User: What is the target, and where does the binder sit?

Advisor: The target is a phenylacetic acid degradation-like protein from Companilactobacillus. The site combines a strand with neighbouring helices and loops, and a 68-residue minibinder lies across them. All structures and binding outcomes here are computational estimates, and none has been measured.

User: Here is the target sequence: MNLLENLGIKVIEKSKKKVVLEMAIEDKHLQPYKIMHGGLNAVLAETAGSIGANLNIQDEGFAAVGVDIMTHQLNKIKDGIVIAEATPVRVGRNIQTWQAFTHKKGSAINASLSTMTLKKVKVD

And here is the starting binder: GKRYIRAVITYRYDPETDTQDLSINPVFVNVTEKDVEDYIEVMAEIIYDLLLSKGGSDEVEYEEVIED

Co-folded model of the target and the binder:
């Protein structure tokens, strides 16, 4: 079972212009004091950005791989469902920049903001 | 020819701004699409472990030599 399945991350929407993930919070996601690990915000963002970037690779024999992620932790999440929404900032021929916000489902308050850079790599 | 994947992952957490910064410098030599898909899954696990660490900075070297 891969990491996404182990964490309970579900793909709700995926397209060249938007990727939405959901993750129901369970005990395994919590650090002491019952707050979701902030690192999970970055994992969700990287996952969403990678999916979206690869949908934007037009050339056969190429894939997109991440080369950086910066995540700002803004607010804590303790329970419920985490939503991650990723959108492209720029889709270039060789470099893509994506951003993602996370928030608790039903809340307008962002838990995190991430930016990601992905590069096109040649594969056989 | 040689077939391999190498990556250096640099992680920093800044507690003053509550910011996590992760950089990856991958090198792919003679790899297939499946090799990159496998790399993405492994890298997700490495990134997960780094991002759930509580602070400081770290550097992780990853290498996969692919034989056939």
């Amino acid at each position: 079972m891969n990491l996404l399945e182990n964490l309970g991350i579900k793909v709700i929407e995926k397209s060249k212009k938007k990727v939405v993930l959901e993750m129901a919070i369970e005990d395994k996601h919590l650090q002491p004091y019952k707050i979701m690990h902030g690192g999970l915000n970055a994992v969700l963002a990287e996952t969403a950005g990678s999916i979206g970037a690869n949908l934007n690779i037009q050339d056969e024999g190429f894939a997109a791989v991440g080369v950086d992620i910066m995540t700002h932790q803004l607010n804590k999440i303790k329970d419920g469902i985490v939503i991650a929404e990723a959108t492209p900032v720029r889709v270039g021929r060789n470099i893509q920049t994506w951003q993602a916000f996370t928030h608790k489902k039903g809340s307008a308050i962002n838990a995190s903001l991430s930016t990601m850079t992905l590069k096109k790599v040649k594969v056989d | 020819g040689k077939r391999y994947i190498r990556a250096v992952i640099t992680y920093r957490y800044d507690p003053e701004t509550d910011t996590q910064d992760l950089s990856i410098n991958p090198v792919f030599v003679n790899v297939t699409e499946k090799d990159v898909e496998d790399y993405i899954e492994v890298m997700a696990e490495i990134i997960y472990d780094l991002l759930l660490s509580k602070g400081g900075s770290d550097e992780v070297e990853y290498e996969e030599v692919i034989e056939d």

How do they fit together?

Advisor: The binder's second strand pairs with the target's strand, with backbone hydrogen bonds joining binder D18, Q20, L22 and I24 to target Q73, T71, I69 and V67, respectively. The binder's first helix rests Y48, L51 and L52 on a largely nonpolar patch around target G39, L40, A42 and V43.

User: What do the binder mutations D21Q and F28L mean for target engagement?

Advisor: Stronger engagement is predicted. Q21 lies against target M70 as the aspartate does, but without the charge. L28 only grazes target V65 and V121, which the larger phenylalanine rests on, and binder E33 loosens from target V123. These contacts do not explain the gain, and neither mutation can be credited alone. Both carry forward.

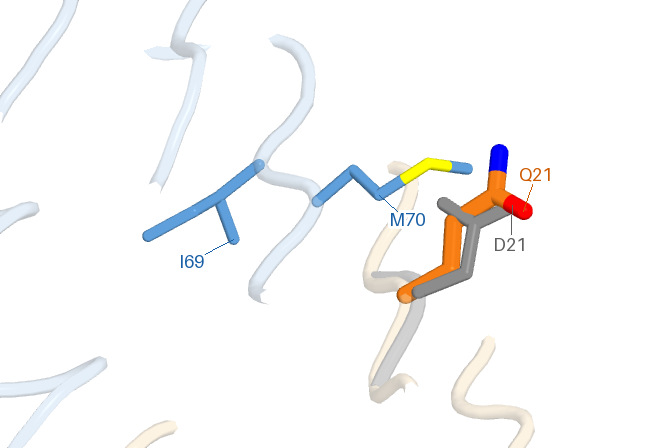
Binder D21Q is shown with the old side chain in gray, the new one in orange, and target I69 and M70 in blue. Each close-up shows one of several predicted models, with close polar atoms joined by dashes; only those that persist from model to model count as bonds in the text.

User: Does V31A with V36A undermine the best design so far?

Advisor: Yes, predicted binding falls sharply, so neither is kept. In the binder's loop, A31 retains the backbone hydrogen bond to target D124. In the helix, V36 leans on target V123, whereas A36 hardly reaches it. Binder P26 also loses a hydrogen bond to target K119, and binder L51 leaves target A42. Trimming the valines may remove support that new contacts elsewhere cannot replace.

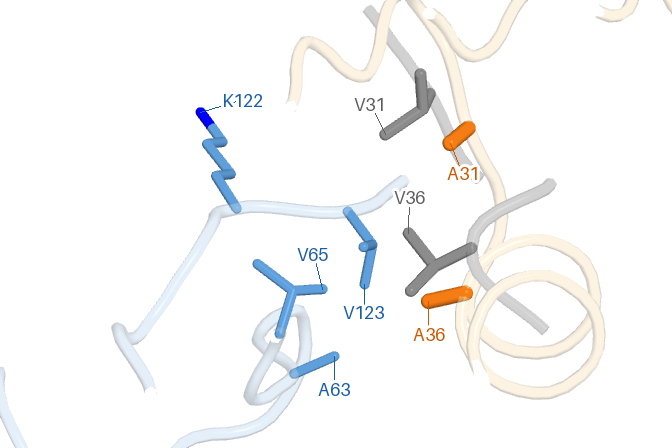
Binder V31A and V36A appear with target A63, V65, K122 and V123.

User: Is binding enhanced in the L52E mutant?

Advisor: No, it is predicted to diminish, and leucine stays. Both side chains reach from the helix to target H37, and glutamate adds a hydrogen bond to it, while binder Y48 loses contact with target L7. The new bond may not repay the cost of drawing a charged group out of water.

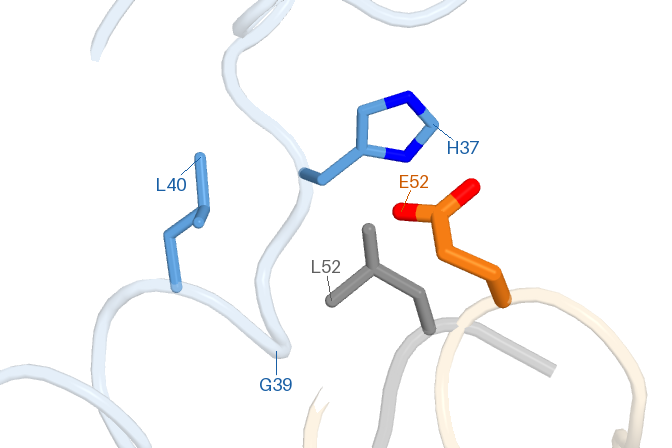
Binder L52E appears beside target H37, G39 and L40.

User: Is L22V with L51M an improvement or a regression?

Advisor: A predicted improvement, and both carry forward. On the strand, V22 keeps leucine's backbone bond and side-chain contact with target I69. On the helix, M51 meets target G39 and A42, just as leucine does. Valine suits strands and flexible methionine may settle more easily, but the unchanged contacts leave the cause open.

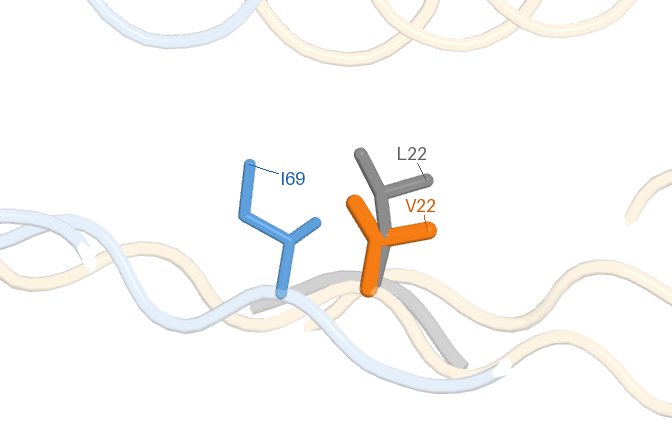
Binder L22V is shown next to target I69.

User: Predict the consequence of E33D with A44L.

Advisor: Probably no change in computed engagement, so the best design so far stands. Both helix positions move closer to the target: D33 rests on target V123, which E33 only skims, and L44 presses against target E46, which alanine scarcely reaches. Binder V22 loses its packing with target I69, perhaps offsetting those gains.

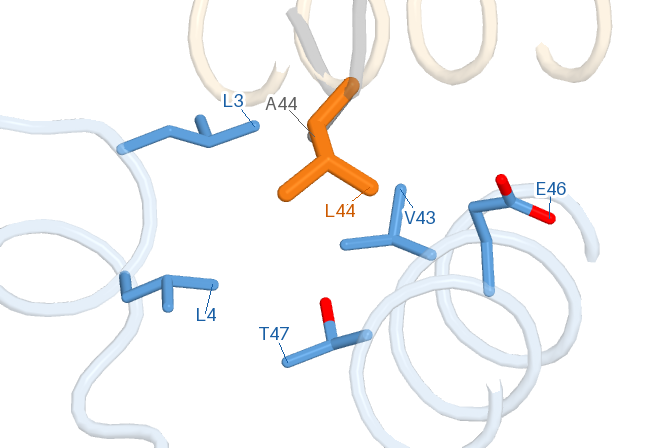
Binder A44L appears among target L3, V43, E46 and T47.

User: Does V22M with A44T undermine what the design does well?

Advisor: No, it is predicted to keep pace, though neither mutation is adopted. M22 preserves valine's backbone bond and packing with target I69. The hydroxyl of T44 allows a hydrogen bond to target E46 that alanine's side chain cannot make, while binder E41 parts from target N2. The trade appears even.

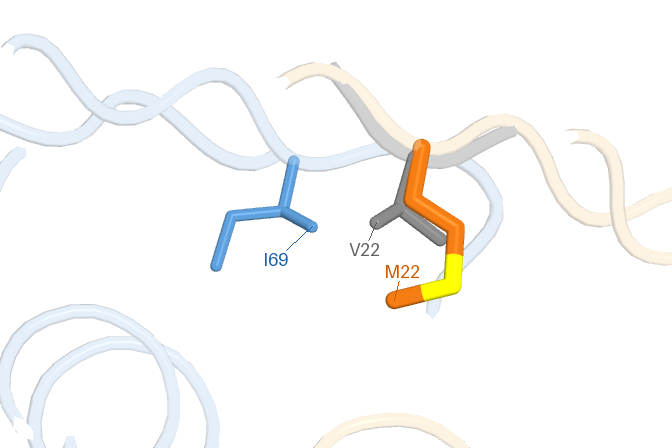
Binder V22M is shown beside target I69.

User: Does Y48Q enhance binding?

Advisor: No, modelled binding is greatly diminished, and tyrosine stays. Its ring extends from the helix across target G39, L40 and V43, whereas glutamine reaches only V43. Glycine leaves room for a flat ring to approach closely, so the likely cost is the loss of broad nonpolar coverage.

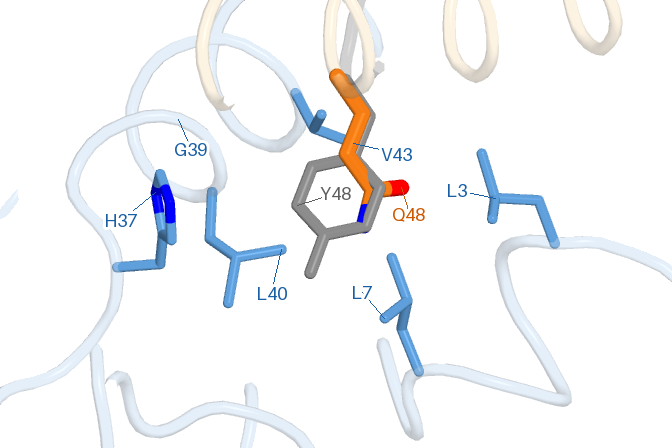
Binder Y48Q appears with target L3, H37, G39, L40 and V43.

User: Is E41T with Y48W an improvement or a regression?

Advisor: A predicted regression, so both are dropped. T41, on the helix, touches target N2 as glutamate does. W48 keeps tyrosine's partners and adds target L3 and H37, but binder T19 loses its contacts with target M70 and H72, and binder V22 its packing with target I69. The larger ring may disturb the strand's fit, although its effect cannot be separated from E41T.

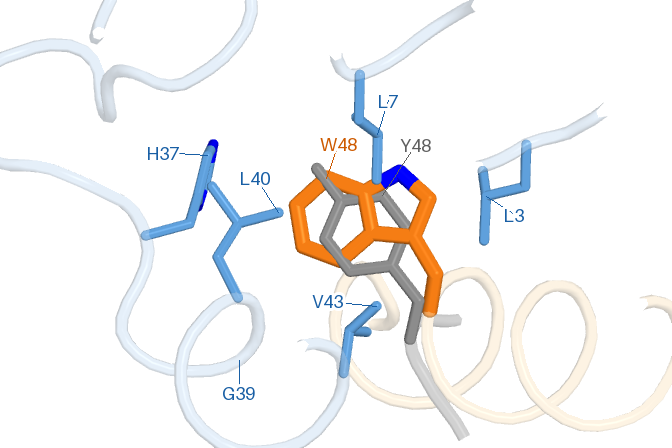
Binder Y48W is shown among target L3, H37, G39, L40 and V43.

User: What should A44L together with L52E do to engagement?

Advisor: Stronger engagement is expected, and both carry forward. L44 reaches target E46 more fully than alanine. E52 keeps leucine's contact with target H37, adds one with G39, and hydrogen-bonds to H37 and the backbone of G38 and G39. Backbone amides at the start of a helix suit a carboxylate, and those backbone bonds are absent from the earlier L52E mutant, which may explain the reversal. This design also carries V22 and M51, so the benefit seems to depend on the combination.

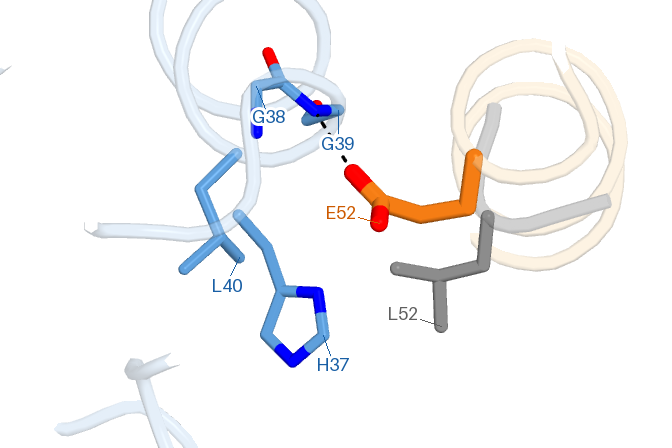
Binder L52E appears with target H37, G38, G39 and L40.

User: Does E33L undermine the best design so far?

Advisor: Yes, severely in the prediction, so glutamate stays. E33 only brushes target V123, yet the leucine mutant cannot be placed reliably on the target. A polar residue may help the binder's own helix here, but there are no dependable new contacts to explain the drop.

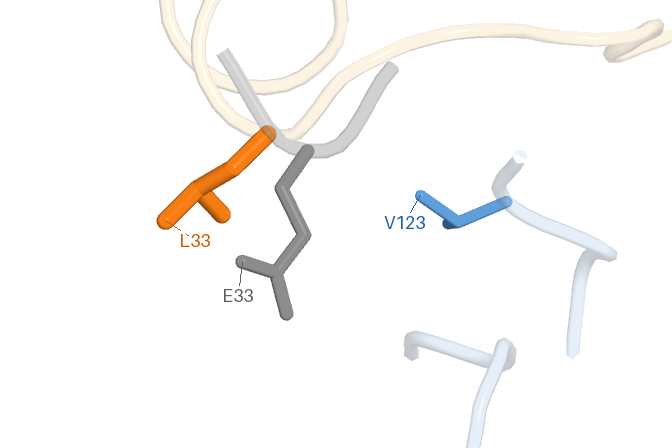
Binder E33L, laid onto the earlier design's pose, is shown near target V123.

User: Is binding enhanced by S53T?

Advisor: No, it is expected to weaken, and serine stays. Neither residue makes lasting contact with the target, but neighbouring binder E52 loses its packing against target G39. Threonine's branched side chain is less comfortable in helices and may shift that neighbour.

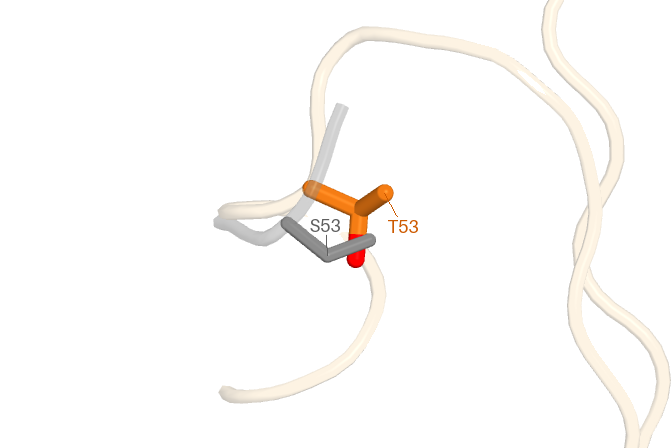
Binder S53T is shown with no target residue close enough to draw.

User: Is Y48R with M51L an improvement or a regression?

Advisor: A large predicted regression, and neither is kept. R48 retains target L40 and V43 but gives up tyrosine's contacts with H37 and G39. L51 keeps target A42 and exchanges T71 for G39. Binder D18, E41 and I47 lose contacts too. A charge on this nonpolar patch plausibly hurts, though M51L may contribute.

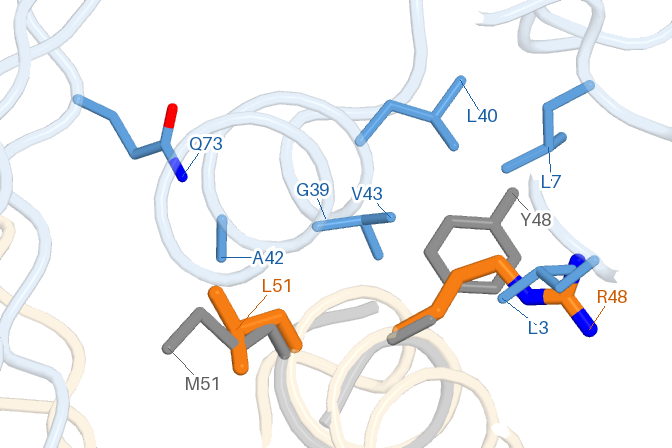
Binder Y48R and M51L appear with target G39, L40, A42 and V43.

User: Predict the consequence of D18G with Y48K.

Advisor: Weaker engagement is predicted, so both are dropped. G18 loses the aspartate's backbone bond to target Q73 and only grazes it, perhaps because glycine loosens the strand. K48 touches target G39 and V43 but misses H37 and L40, which tyrosine covers. Binder E52 also loses its hydrogen bonds to target H37, G38 and G39. Either mutation could be responsible.

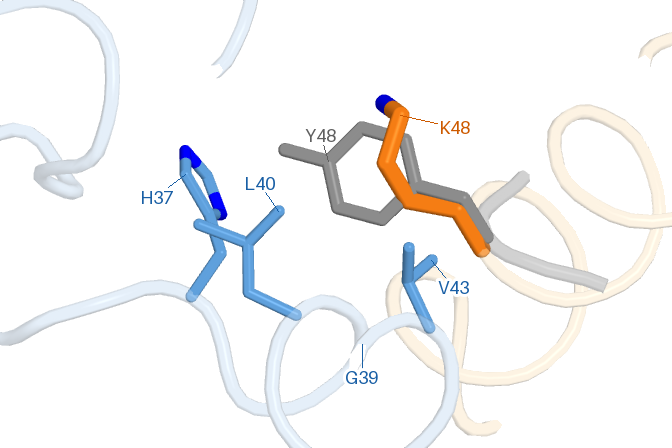
Binder Y48K is shown against target H37, G39, L40 and V43.

User: Does G55K undermine what the design does well?

Advisor: No, it is predicted to build on it, and K55 carries forward. Neither glycine nor lysine at this loop position holds a contact with the target, so the interface does not explain the gain. Reduced loop flexibility or altered surface charge might.

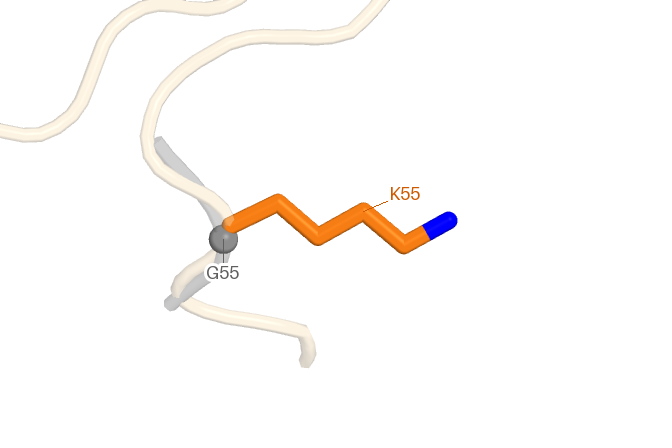
Binder G55K is shown with no target residue near enough to draw.

User: Is binding enhanced by I24G with L44Q?

Advisor: No, predicted binding is greatly diminished, and both are discarded. I24 pairs with and lies against target V67, while L44 meets target L3 and E46. The mutant has no trustworthy placement to compare. Glycine may destabilize the strand, and glutamine makes a nonpolar contact polar, but their shares are unknown.

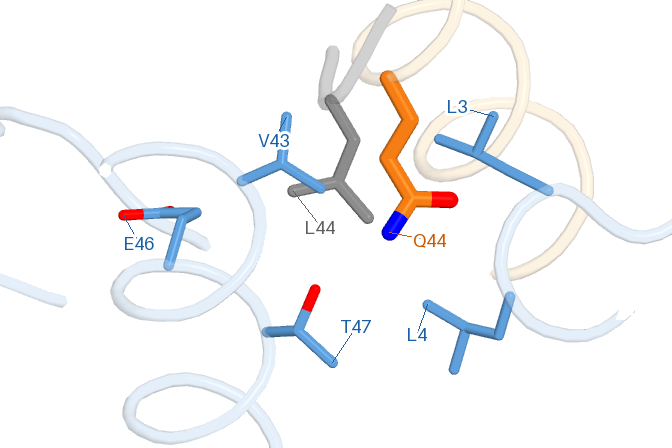
Binder L44Q, laid onto the earlier design's pose, appears with target L3, V43 and E46.

User: Is E41D an improvement or a regression?

Advisor: Neither, as it is predicted to perform on par, and glutamate stays. E41 touches target N2 and hydrogen-bonds to the backbone of L3, while the shorter aspartate only skims N2. Binder I40 also leaves target V65. These contacts appear to contribute little.

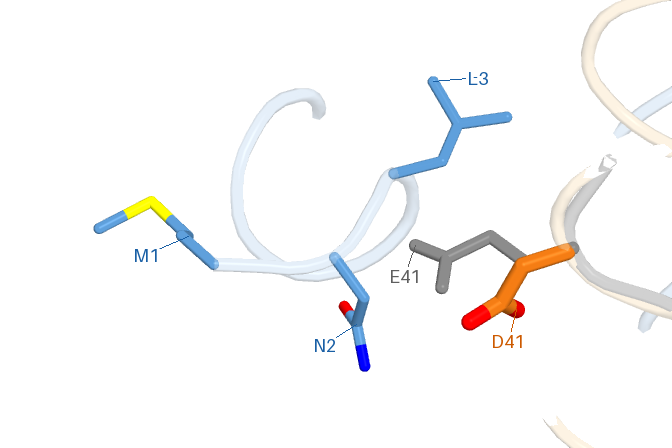
Binder E41D is shown near target M1, N2 and L3.

User: What does V36I mean for engagement?

Advisor: Probably no change in modelled engagement, so valine stays. Isoleucine keeps the contact with target V123 and adds A63, while binder I40 loses target V65. Valine seems large enough for this spot.

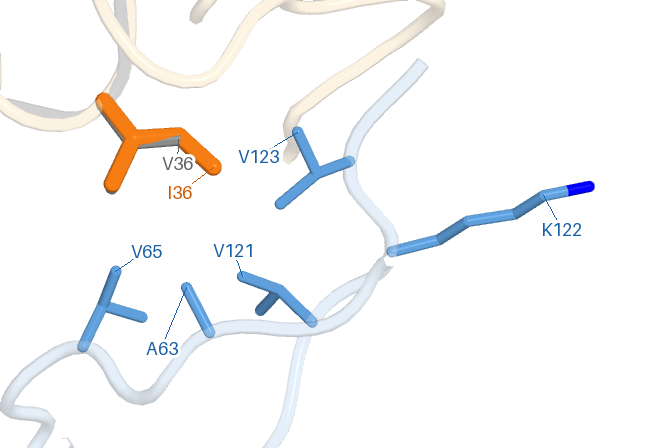
Binder V36I appears with target A63, V65, V121 and V123.

User: Which design is best overall?

Advisor: The one carrying D21Q, L22V, F28L, A44L, L51M, L52E and G55K. It is predicted to bind far better than the start, with a confidently modelled interface. Its sequence is: GKRYIRAVITYRYDPETDTQQVSINPVLVNVTEKDVEDYIEVMLEIIYDLMESKKGSDEVEYEEVIED

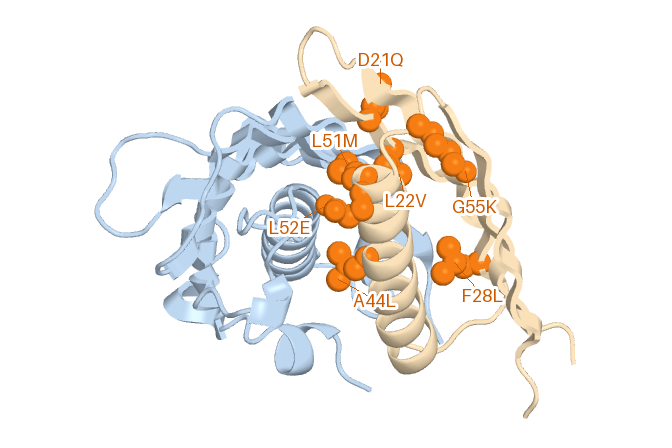
The final complex shows the target in pale blue and the binder in pale orange, with side chains that differ from the start as orange spheres.

User: What does this target want from a binder?

Advisor: The predictions favor a strand that pairs through binder positions 18, 20, 22 and 24, with nonpolar side chains at 22 and 24. Valine and methionine both appear acceptable at 22, whereas the mutants that include glycine at 18 or 24 fare worse.

On the binder's helix, they favor tyrosine at 48 over target G39, L40 and V43, since every mutant with glutamine, arginine, lysine or tryptophan there falls behind. The best model surrounds it with leucine at 44, methionine at 51 and glutamate at 52, which seems useful when it reaches the backbone of target G38 and G39. Position 36 suits valine or isoleucine, and 41 accepts either acidic residue.

Binder positions with little or no target contact matter too. The predictions favor lysine at 55 and argue against leucine at 33 or threonine at 53. They also argue against shrinking both V31 and V36 to alanine beside the target's tail.